Scientist: The target is an HTH cro/C1-type domain-containing protein from Bacillaceae.

Target sequence: MTVLREIRESKGYTINEVSKGSQIPSSTLYDVESGRKGLITSRAKSIANFLGVPIENLFFATYYRAKLE

Starting antibody Fv, numbered sequentially along each chain: VH: QVQLQQSGAELVKPGASVKISCKASGYSSTSFVINWVKQRPGKGLEWIGQIYPKLGITNYNGKFKGKATLTADKSSSTAYMQFSSLTSEDSAVYFCARTSRDQKGAFAYWGQGTTLTVSS VL: DIQMTQTTSSLSASLGDRVSISCRASQDVSELVNWYQQKPDGTVKLLIHYGDKLASGVPSRFSGSGFGTDYSLTITNLEQEDIATYFCQQHYNGSITFGAGTKLEIK

The two are predicted to dock like this:
């Protein structure tokens, strides 16, 4: 069971409420919350902002940023 | 009905440490967040940080990092906030508050407050 | 950090009146705004959550409204027990901040 699910439940939100607040389909959120599916950064930020937690509470970083010259 | 009972008032000297407790009573779920809030006399409310007791995750207001430490003991349904290196600026009333399942991350239940006085 | 501004620090009103208390966020907070009541004895109670949802056990004469950066708490049919200080709070993006409070007095 994911940390995302526990944080959502600790704040009393349903999947449908997070779906509306993050603008991510409920079916996608079920898959993400189960650990079956990842998200691009913008969607991960949208969930974190709606839930009111730092994104690193919810997700592992899964991308690299290009080095500046 | 969930009730939060905080430990009693503290009078301490500068440089000391103090630990304030917040004990929940009444039936409650295991999925909730405990938040801590500071209120100086005649001032507004200032968020200190939060703890997810089931996960052990803590998040702090940057102003209080290194100053406050949040812990929880699930077996006694008690959360703790420890302050170190106290100064007169730390004299305030401190509240614990927790979320409920019905009220969407809001601070649904509040403790009675604990007065901390830091005096030389 | 997101600032919550309550420009009115105190209000004076009569029993039975309707009052509104304003709160402005320094950026859009997506209605993640709560309102709290602090009685003169220091006790704190949740009134409104998620911008406009009435908390359990709170009389319907309390209501919340707003979106984006602008939020308000409205109290109708003021009663003596409504003497209190009212705080808005935002909880967007992992940061939690409160307004400075608006003290309500009954004249």
């Amino acid at each position: 069971m994911t940390v995302l699910r526990e944080i959502r439940e600790s704040k009393g939100y349903t999947i449908n409420e997070v779906s509306k607040g993050s603008q991510i389909p409920s079916s996608t959120l079920y898959d993400v919350e189960s650990g079956r599916k990842g998200l691009i950064t913008s969607r991960a930020k949208s969930i974190a902002n709606f839930l009111g937690v730092p994104i690193e509470n919810l997700f592992f970083a899964t991308y690299y940023r290009a080095k500046l010259e | 009905q969930v009730q939060l009972q905080q430990s009693g008032a503290e009078l301490v000297k500068p440089g000391a440490s103090v630990k304030i407790s917040c004990k929940a009573s009444g039936y409650s779920s295991t999925s909730f967040v405990i938040n801590w809030v500071k209120q100086r006399p005649g001032k507004g409310l200032e968020w200190i940080g939060q703890i997810y007791p089931k996960l052990g995750i803590t998040n702090y207001n940057g102003k209080f990092k290194g100053k406050a430490t949040l812990t929880a003991d699930k077996s006694s349904s008690t959360a703790y906030m420890q302050f170190s290196s106290l100064t007169s600026e730390d004299s305030a009333v401190y509240f614990c508050a927790r979320t409920s399942r019905d009220q969407k991350g809001a601070f649904a239940y509040w403790g009675q407050g604990t007065t901390l006085t830091v005096s030389s | 950090d997101i600032q919550m501004t309550q420009t009115t620090s105190s209000l004076s009103a009569s029993l039975g009146d309707r009052v509104s208390i304003s709160c402005r966020a320094s950026q859009d907070v997506s209605e993640l705004v709560n309102w709290y009541q602090q009685k003169p004895d220091g006790t704190v109670k949740l009134l409104i959550h998620y911008g406009d949802k009435l908390a359990s056990g709170v009389p319907s004469r309390f209501s919340g409204s707003g979106f984006g950066t602008d939020y308000s708490l409205t109290i109708t049919n003021l009663e003596q027990e409504d003497i209190a200080t009212y705080f808005c709070q935002q909880h967007y993006n992992g940061s939690i901040t409160f307004g400075a409070g608006t003290k309500l007095e009954i004249k």

Every structure and binding effect here is predicted from modelled interfaces, not measured.

Gain, loss or no change from heavy-chain Ser31 to Gly?

Colleague: Essentially no predicted change. This CDR-H1 serine hydrogen-bonds to target Glu6 and packs on Glu9. Glycine loses both contacts, but its backbone bonds to target Ser10, which may compensate.

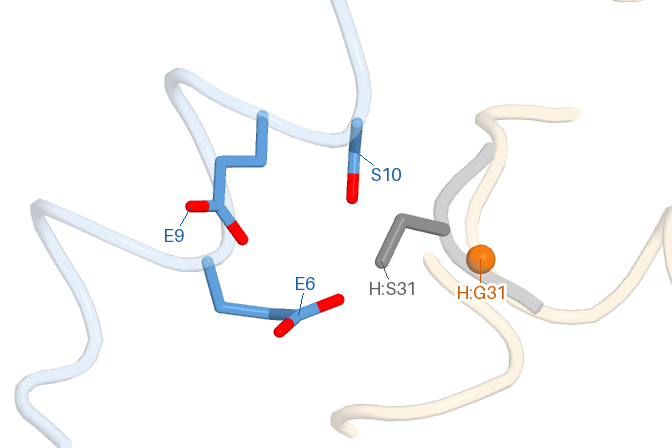
Heavy-chain Ser31 to Gly near target Glu6, Glu9 and Ser10, with the old side chain gray, the new orange and the target blue. In every panel, a dashed line is a polar contact in that particular model; the discussion ignores those that don't recur across predictions.

Scientist: What's the verdict on heavy-chain Gly105 to Pro with light-chain Tyr92 to Phe?

Colleague: Unfavourable, with weaker predicted binding and no reliable pose. In the parent, Gly105 makes a backbone hydrogen bond with target Lys11, and Tyr92 bonds to target Asn49. Proline lacks a backbone NH and phenylalanine a hydroxyl, so either could be responsible.

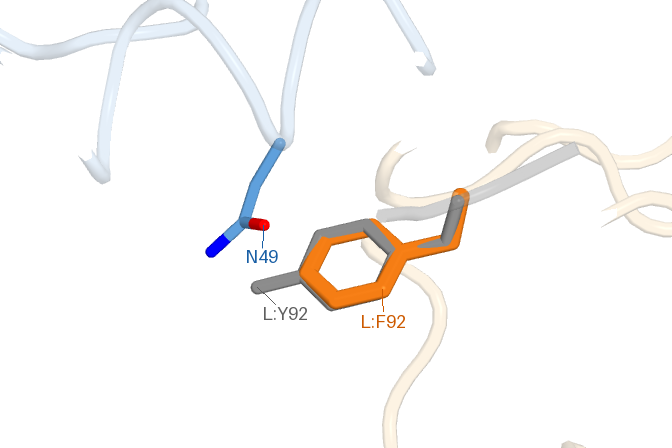
Light-chain Tyr92 to Phe near target Asn49, with the variant overlaid on the parent's pose.

Scientist: Is heavy-chain Ile57 to Tyr with light-chain Tyr92 to Leu a gain or a loss?

Colleague: Seemingly a loss, with no dependable modelled placement. Ile57 in CDR-H2 only grazes target Val3 and Asn57. Tyrosine might crowd that spot, while leucine cannot keep the side-chain bond to target Asn49.

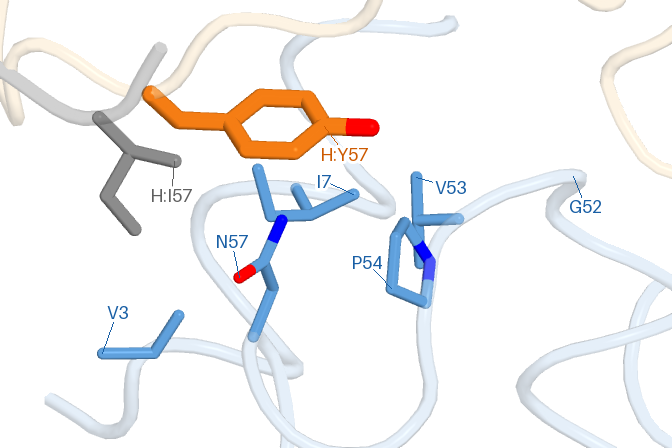
Heavy-chain Ile57 to Tyr near target Val3, Ile7, Val53 and Asn57.

Scientist: Does heavy-chain Thr99 to His with light-chain Tyr92 to Asp hurt binding?

Colleague: Yes, predicted binding suffers, and the pose is uncertain. Thr99 in CDR-H3 bonds to the backbone of target Ser10, where histidine may fit poorly. All three losses involve Tyr92, suggesting it matters, though it never changes alone.

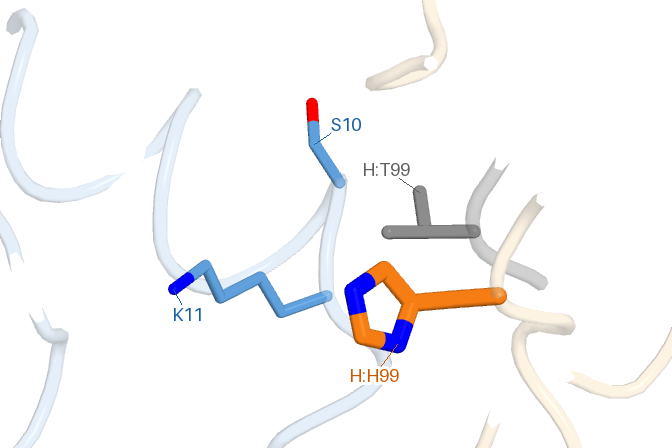
Heavy-chain Thr99 to His near target Ser10 and Lys11.

Scientist: Summarise the consequence of heavy-chain Phe32 to Tyr with Ser100 to Asp.

Colleague: Predicted binding is about the same. Both positions only brush the target around Ser10 to Gly12, before and after. Heavy-chain Thr99 trades its bond to target Ser10 for packing on Lys11.

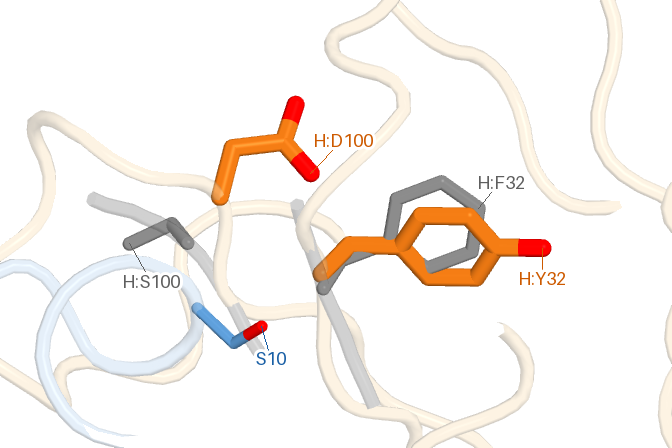
Heavy-chain Phe32 to Tyr and Ser100 to Asp near target Ser10.

Scientist: Does heavy-chain Ser100 to Thr with light-chain Tyr50 to Ile impair binding?

Colleague: Yes, in the prediction, which finds no convincing pose. Ser100 is peripheral, whereas Tyr50 in CDR-L2 packs on target Phe50. Losing that aromatic pairing is a plausible cause, but isn't isolated.

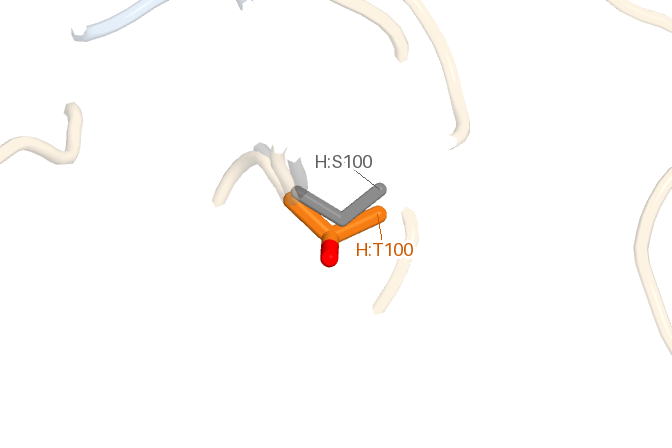
Heavy-chain Ser100 to Thr, with no target residue near enough to draw.

Scientist: Gain, loss or no change from heavy-chain Thr99 to Ile?

Colleague: A predicted gain, so this becomes the parent. Isoleucine gives up the bond to target Ser10 and only skims Ser10 and Lys11. Heavy-chain Ile57 now packs on target Asn57 and heavy-chain Arg101 on target Gly12, while heavy-chain Ser31 and Val33 lose contacts. That mixed exchange doesn't clearly explain the gain.

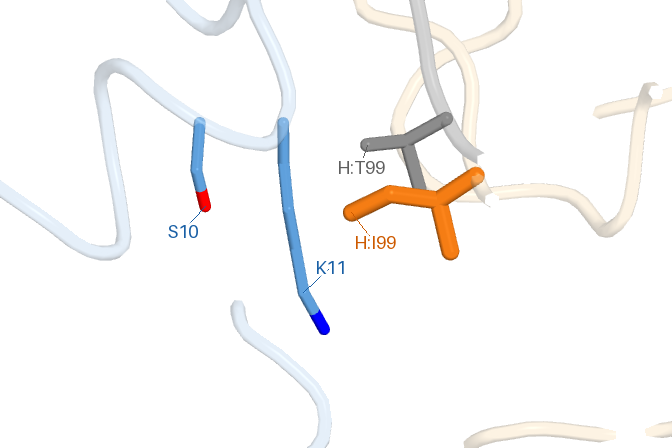
Heavy-chain Thr99 to Ile near target Ser10 and Lys11.

Scientist: What's the verdict on heavy-chain Val33 to Phe with light-chain Asn93 to Gly?

Colleague: Favourable: predicted binding improves, and both mutations carry forward. Val33 in CDR-H1 has no steady contact, but phenylalanine reaches Ile7, Ser10 and Lys11 on a target helix, presumably covering their nonpolar parts. In CDR-L3, Asn93's contacts with target Asn49 give way to a glycine backbone bond to target Tyr13. The pose shifts, adding hydrogen bonds from heavy-chain Gln50 and Tyr52 to target Lys11 and Glu6, respectively. Neither mutation can take sole credit.

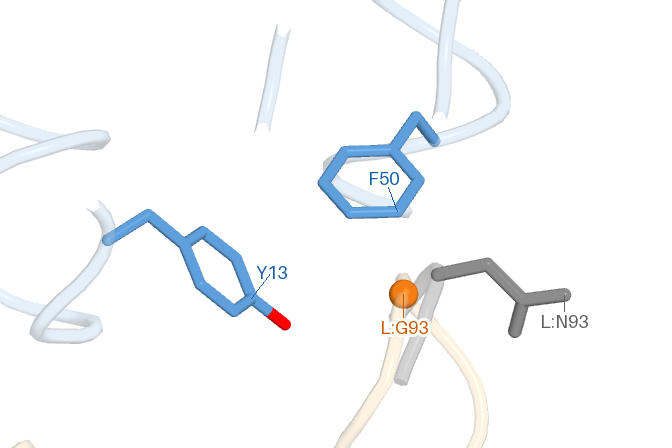
Light-chain Asn93 to Gly near target Tyr13 and Phe50, with the old binder overlaid on the new pose.

Scientist: Is heavy-chain Phe33 to Leu with Leu55 to Ile a gain or a loss?

Colleague: Seemingly a large loss in predicted binding. Leu33 keeps only target Ser10, and those new Gln50 and Tyr52 bonds disappear. Ile55 extends its packing from target Val3 to Glu6 and Ile7, apparently without compensating.

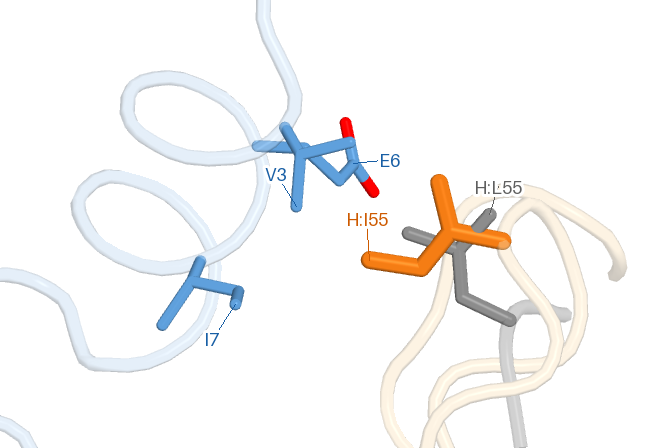
Heavy-chain Leu55 to Ile near target Val3, Glu6 and Ile7.

Scientist: Does heavy-chain Phe33 to Leu with light-chain Tyr50 to His hurt binding?

Colleague: Yes, badly, by prediction. Leu33 retains target Ser10 and Lys11 but again misses Ile7, suggesting the ring's reach matters. Light-chain position 50 only grazes target Glu17 either way. Heavy-chain Lys104 also loses its bond to target Gly12 and its salt bridge with Glu17.

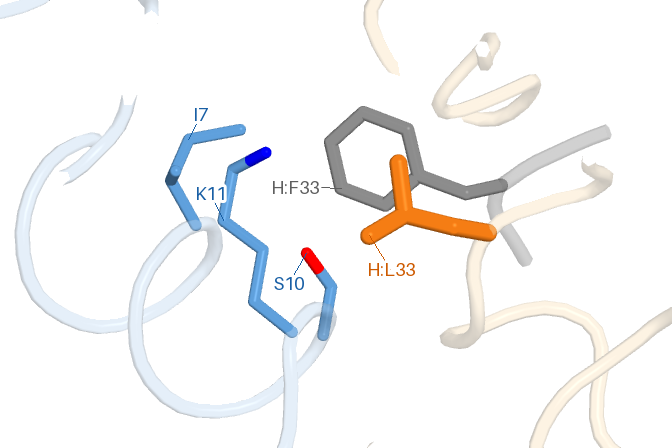
Heavy-chain Phe33 to Leu near target Ile7, Ser10 and Lys11.

Scientist: Summarise the consequence of heavy-chain Leu55 to Tyr.

Colleague: Predicted binding is essentially unaltered, so leucine stays. Tyrosine keeps the packing on target Val3 and adds packing and a hydrogen bond with Glu6. Heavy-chain Tyr52 and Lys54 already engage that glutamate, so another partner may add little.

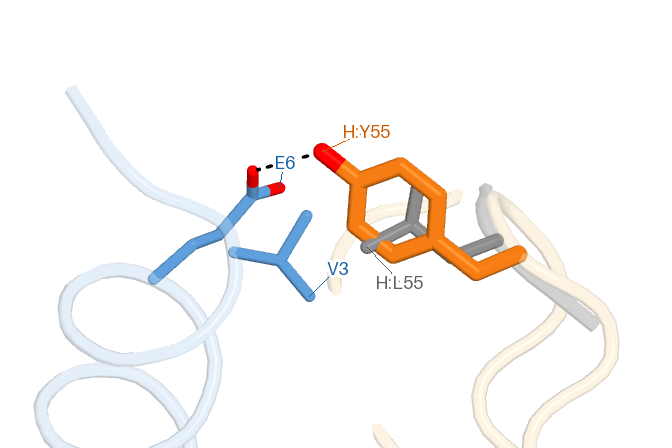
Heavy-chain Leu55 to Tyr near target Val3 and Glu6.

Scientist: Does heavy-chain Lys104 to Leu with light-chain Gly93 to Asn impair binding?

Colleague: Yes, predicted binding falls sharply, with no trustworthy pose. Lys104 in CDR-H3 bonds to the loop backbone at target Gly12 and pairs with Glu17, and leucine's side chain can do neither. Asn93 may also disturb glycine's bond to target Tyr13.

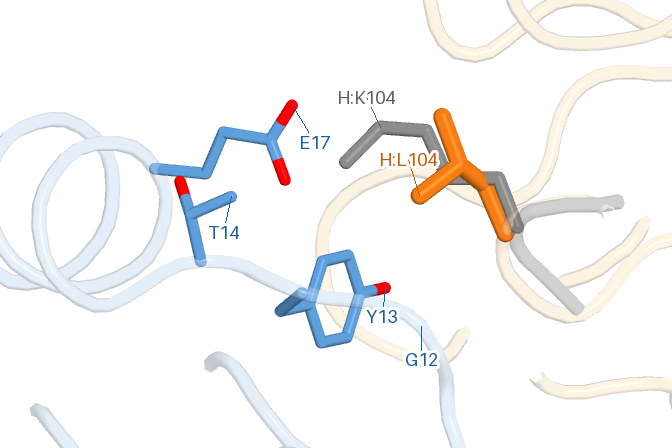
Heavy-chain Lys104 to Leu near target Gly12, Tyr13, Thr14 and Glu17.

Scientist: Gain, loss or no change from heavy-chain Ser31 to Arg with Phe33 to Val?

Colleague: A predicted loss. Arginine turns a faint contact into salt bridges with target Glu6 and Glu9, but valine abandons the ring's packing and only skims Ser10. The pose shifts, and heavy-chain Gln50 and Tyr52 lose their bonds to target Lys11 and Glu6. Exposed salt bridges seem a poor substitute for that packing.

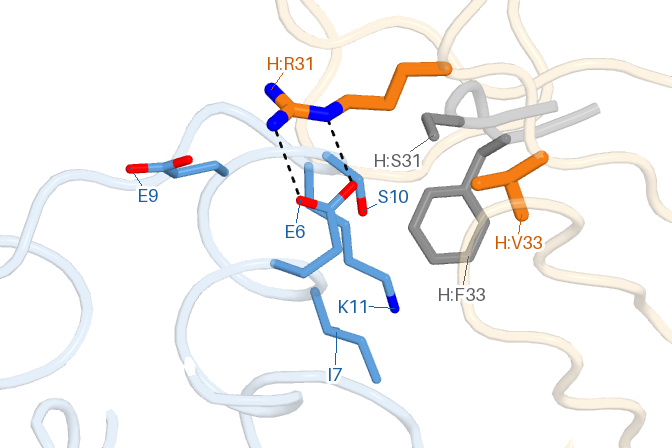
Heavy-chain Ser31 to Arg and Phe33 to Val near target Glu6, Ile7, Glu9, Ser10 and Lys11.

Scientist: What's the verdict on heavy-chain Ile99 to Thr with Lys104 to Arg?

Colleague: Favourable in the prediction, making this the parent. Position 99 hardly meets target Ser10 with either residue. Arginine preserves the bond to target Gly12 and the Glu17 salt bridge, and heavy-chain Arg101 gains a hydrogen bond to target Ser10. Arginine's broad charged group may bridge its partners better, but the mutations aren't separated.

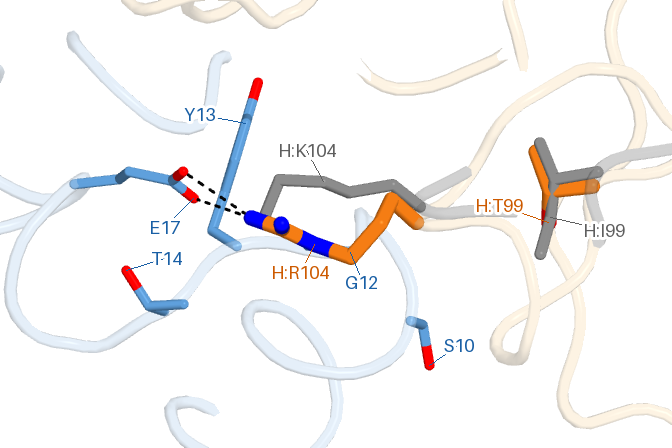
Heavy-chain Lys104 to Arg and Ile99 to Thr near target Ser10, Gly12 and Glu17.

Scientist: Is heavy-chain Arg104 to Leu with light-chain Gly93 to Asn a gain or a loss?

Colleague: Seemingly a loss, as modelled. Leucine packs on target Ser10 instead of bonding to Gly12 and Glu17, and heavy-chain Arg101 lets go of Ser10. Asn93 swaps the target Tyr13 bond for packing on Phe50. Light-chain Tyr50 and Gly94 pick up target Glu17 and Tyr13, respectively, but apparently not enough to compensate.

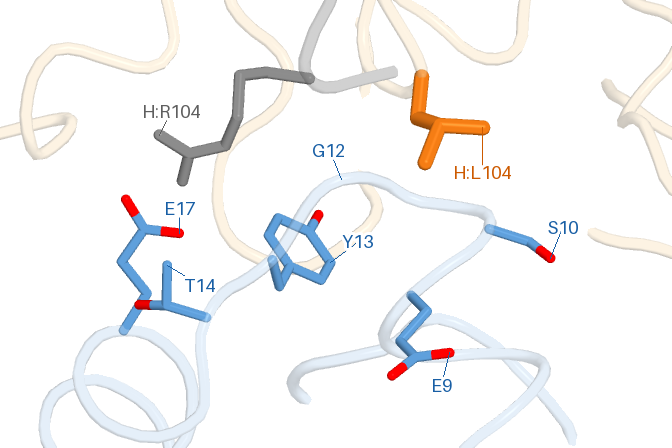
Heavy-chain Arg104 to Leu near target Ser10, Gly12 and Glu17.

Scientist: Does heavy-chain Lys54 to Ile with light-chain Tyr92 to Leu hurt binding?

Colleague: Yes, the predicted loss is large. Isoleucine forfeits the salt bridge with target Glu6, and Leu92 packs on target Asn49 where tyrosine packs on Phe50. Heavy-chain Phe33 and Tyr52 also lose contacts with target Ser10. Either the missing charge or the missing ring could be responsible.

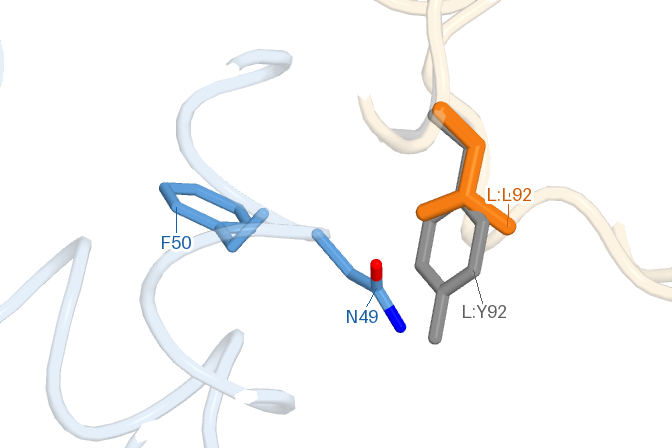
Light-chain Tyr92 to Leu near target Asn49 and Phe50, with the old binder overlaid on the new pose.

Scientist: Which design comes out best?

Colleague: The parent from round fourteen, predicted to bind far better than the start, with a confidently modelled interface. It carries heavy-chain Val33 to Phe and Lys104 to Arg, plus light-chain Asn93 to Gly.

Final sequence: VH: QVQLQQSGAELVKPGASVKISCKASGYSSTSFFINWVKQRPGKGLEWIGQIYPKLGITNYNGKFKGKATLTADKSSSTAYMQFSSLTSEDSAVYFCARTSRDQRGAFAYWGQGTTLTVSS VL: DIQMTQTTSSLSASLGDRVSISCRASQDVSELVNWYQQKPDGTVKLLIHYGDKLASGVPSRFSGSGFGTDYSLTITNLEQEDIATYFCQQHYGGSITFGAGTKLEIK

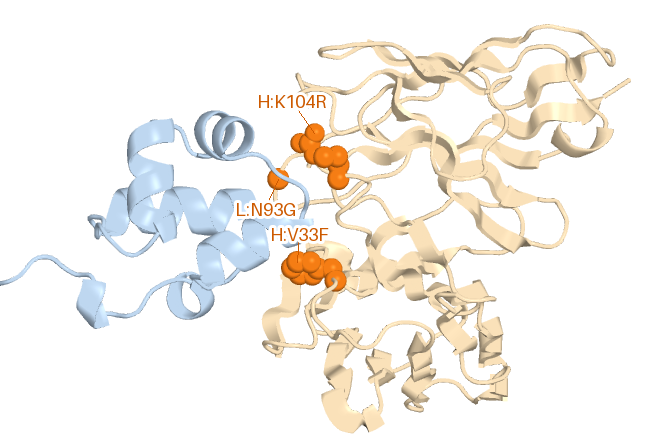
The final complex, with the target pale blue, the binder pale orange and side chains that differ from the start as orange spheres.

Scientist: What does this target want from a binder?

Colleague: The predictions favour an aromatic ring at heavy-chain 33 against target Ile7, Ser10 and Lys11, supported by hydrogen bonds from heavy-chain Gln50, Tyr52 and Arg101. They favour positive charges on either side: heavy-chain Lys54 for target Glu6, and heavy-chain Arg104 for target Glu17 and the Gly12 backbone. On the light chain, they favour Tyr92 against target Phe50 and Gly93 with its backbone bonded to target Tyr13.

They disfavour shrinking heavy-chain Phe33, making heavy-chain 54 or 104 hydrophobic, and replacing light-chain Tyr92, though all of that evidence comes from paired mutations. Extra polar contacts from heavy-chain 31 or 55 bring no predicted gain in the variants tried.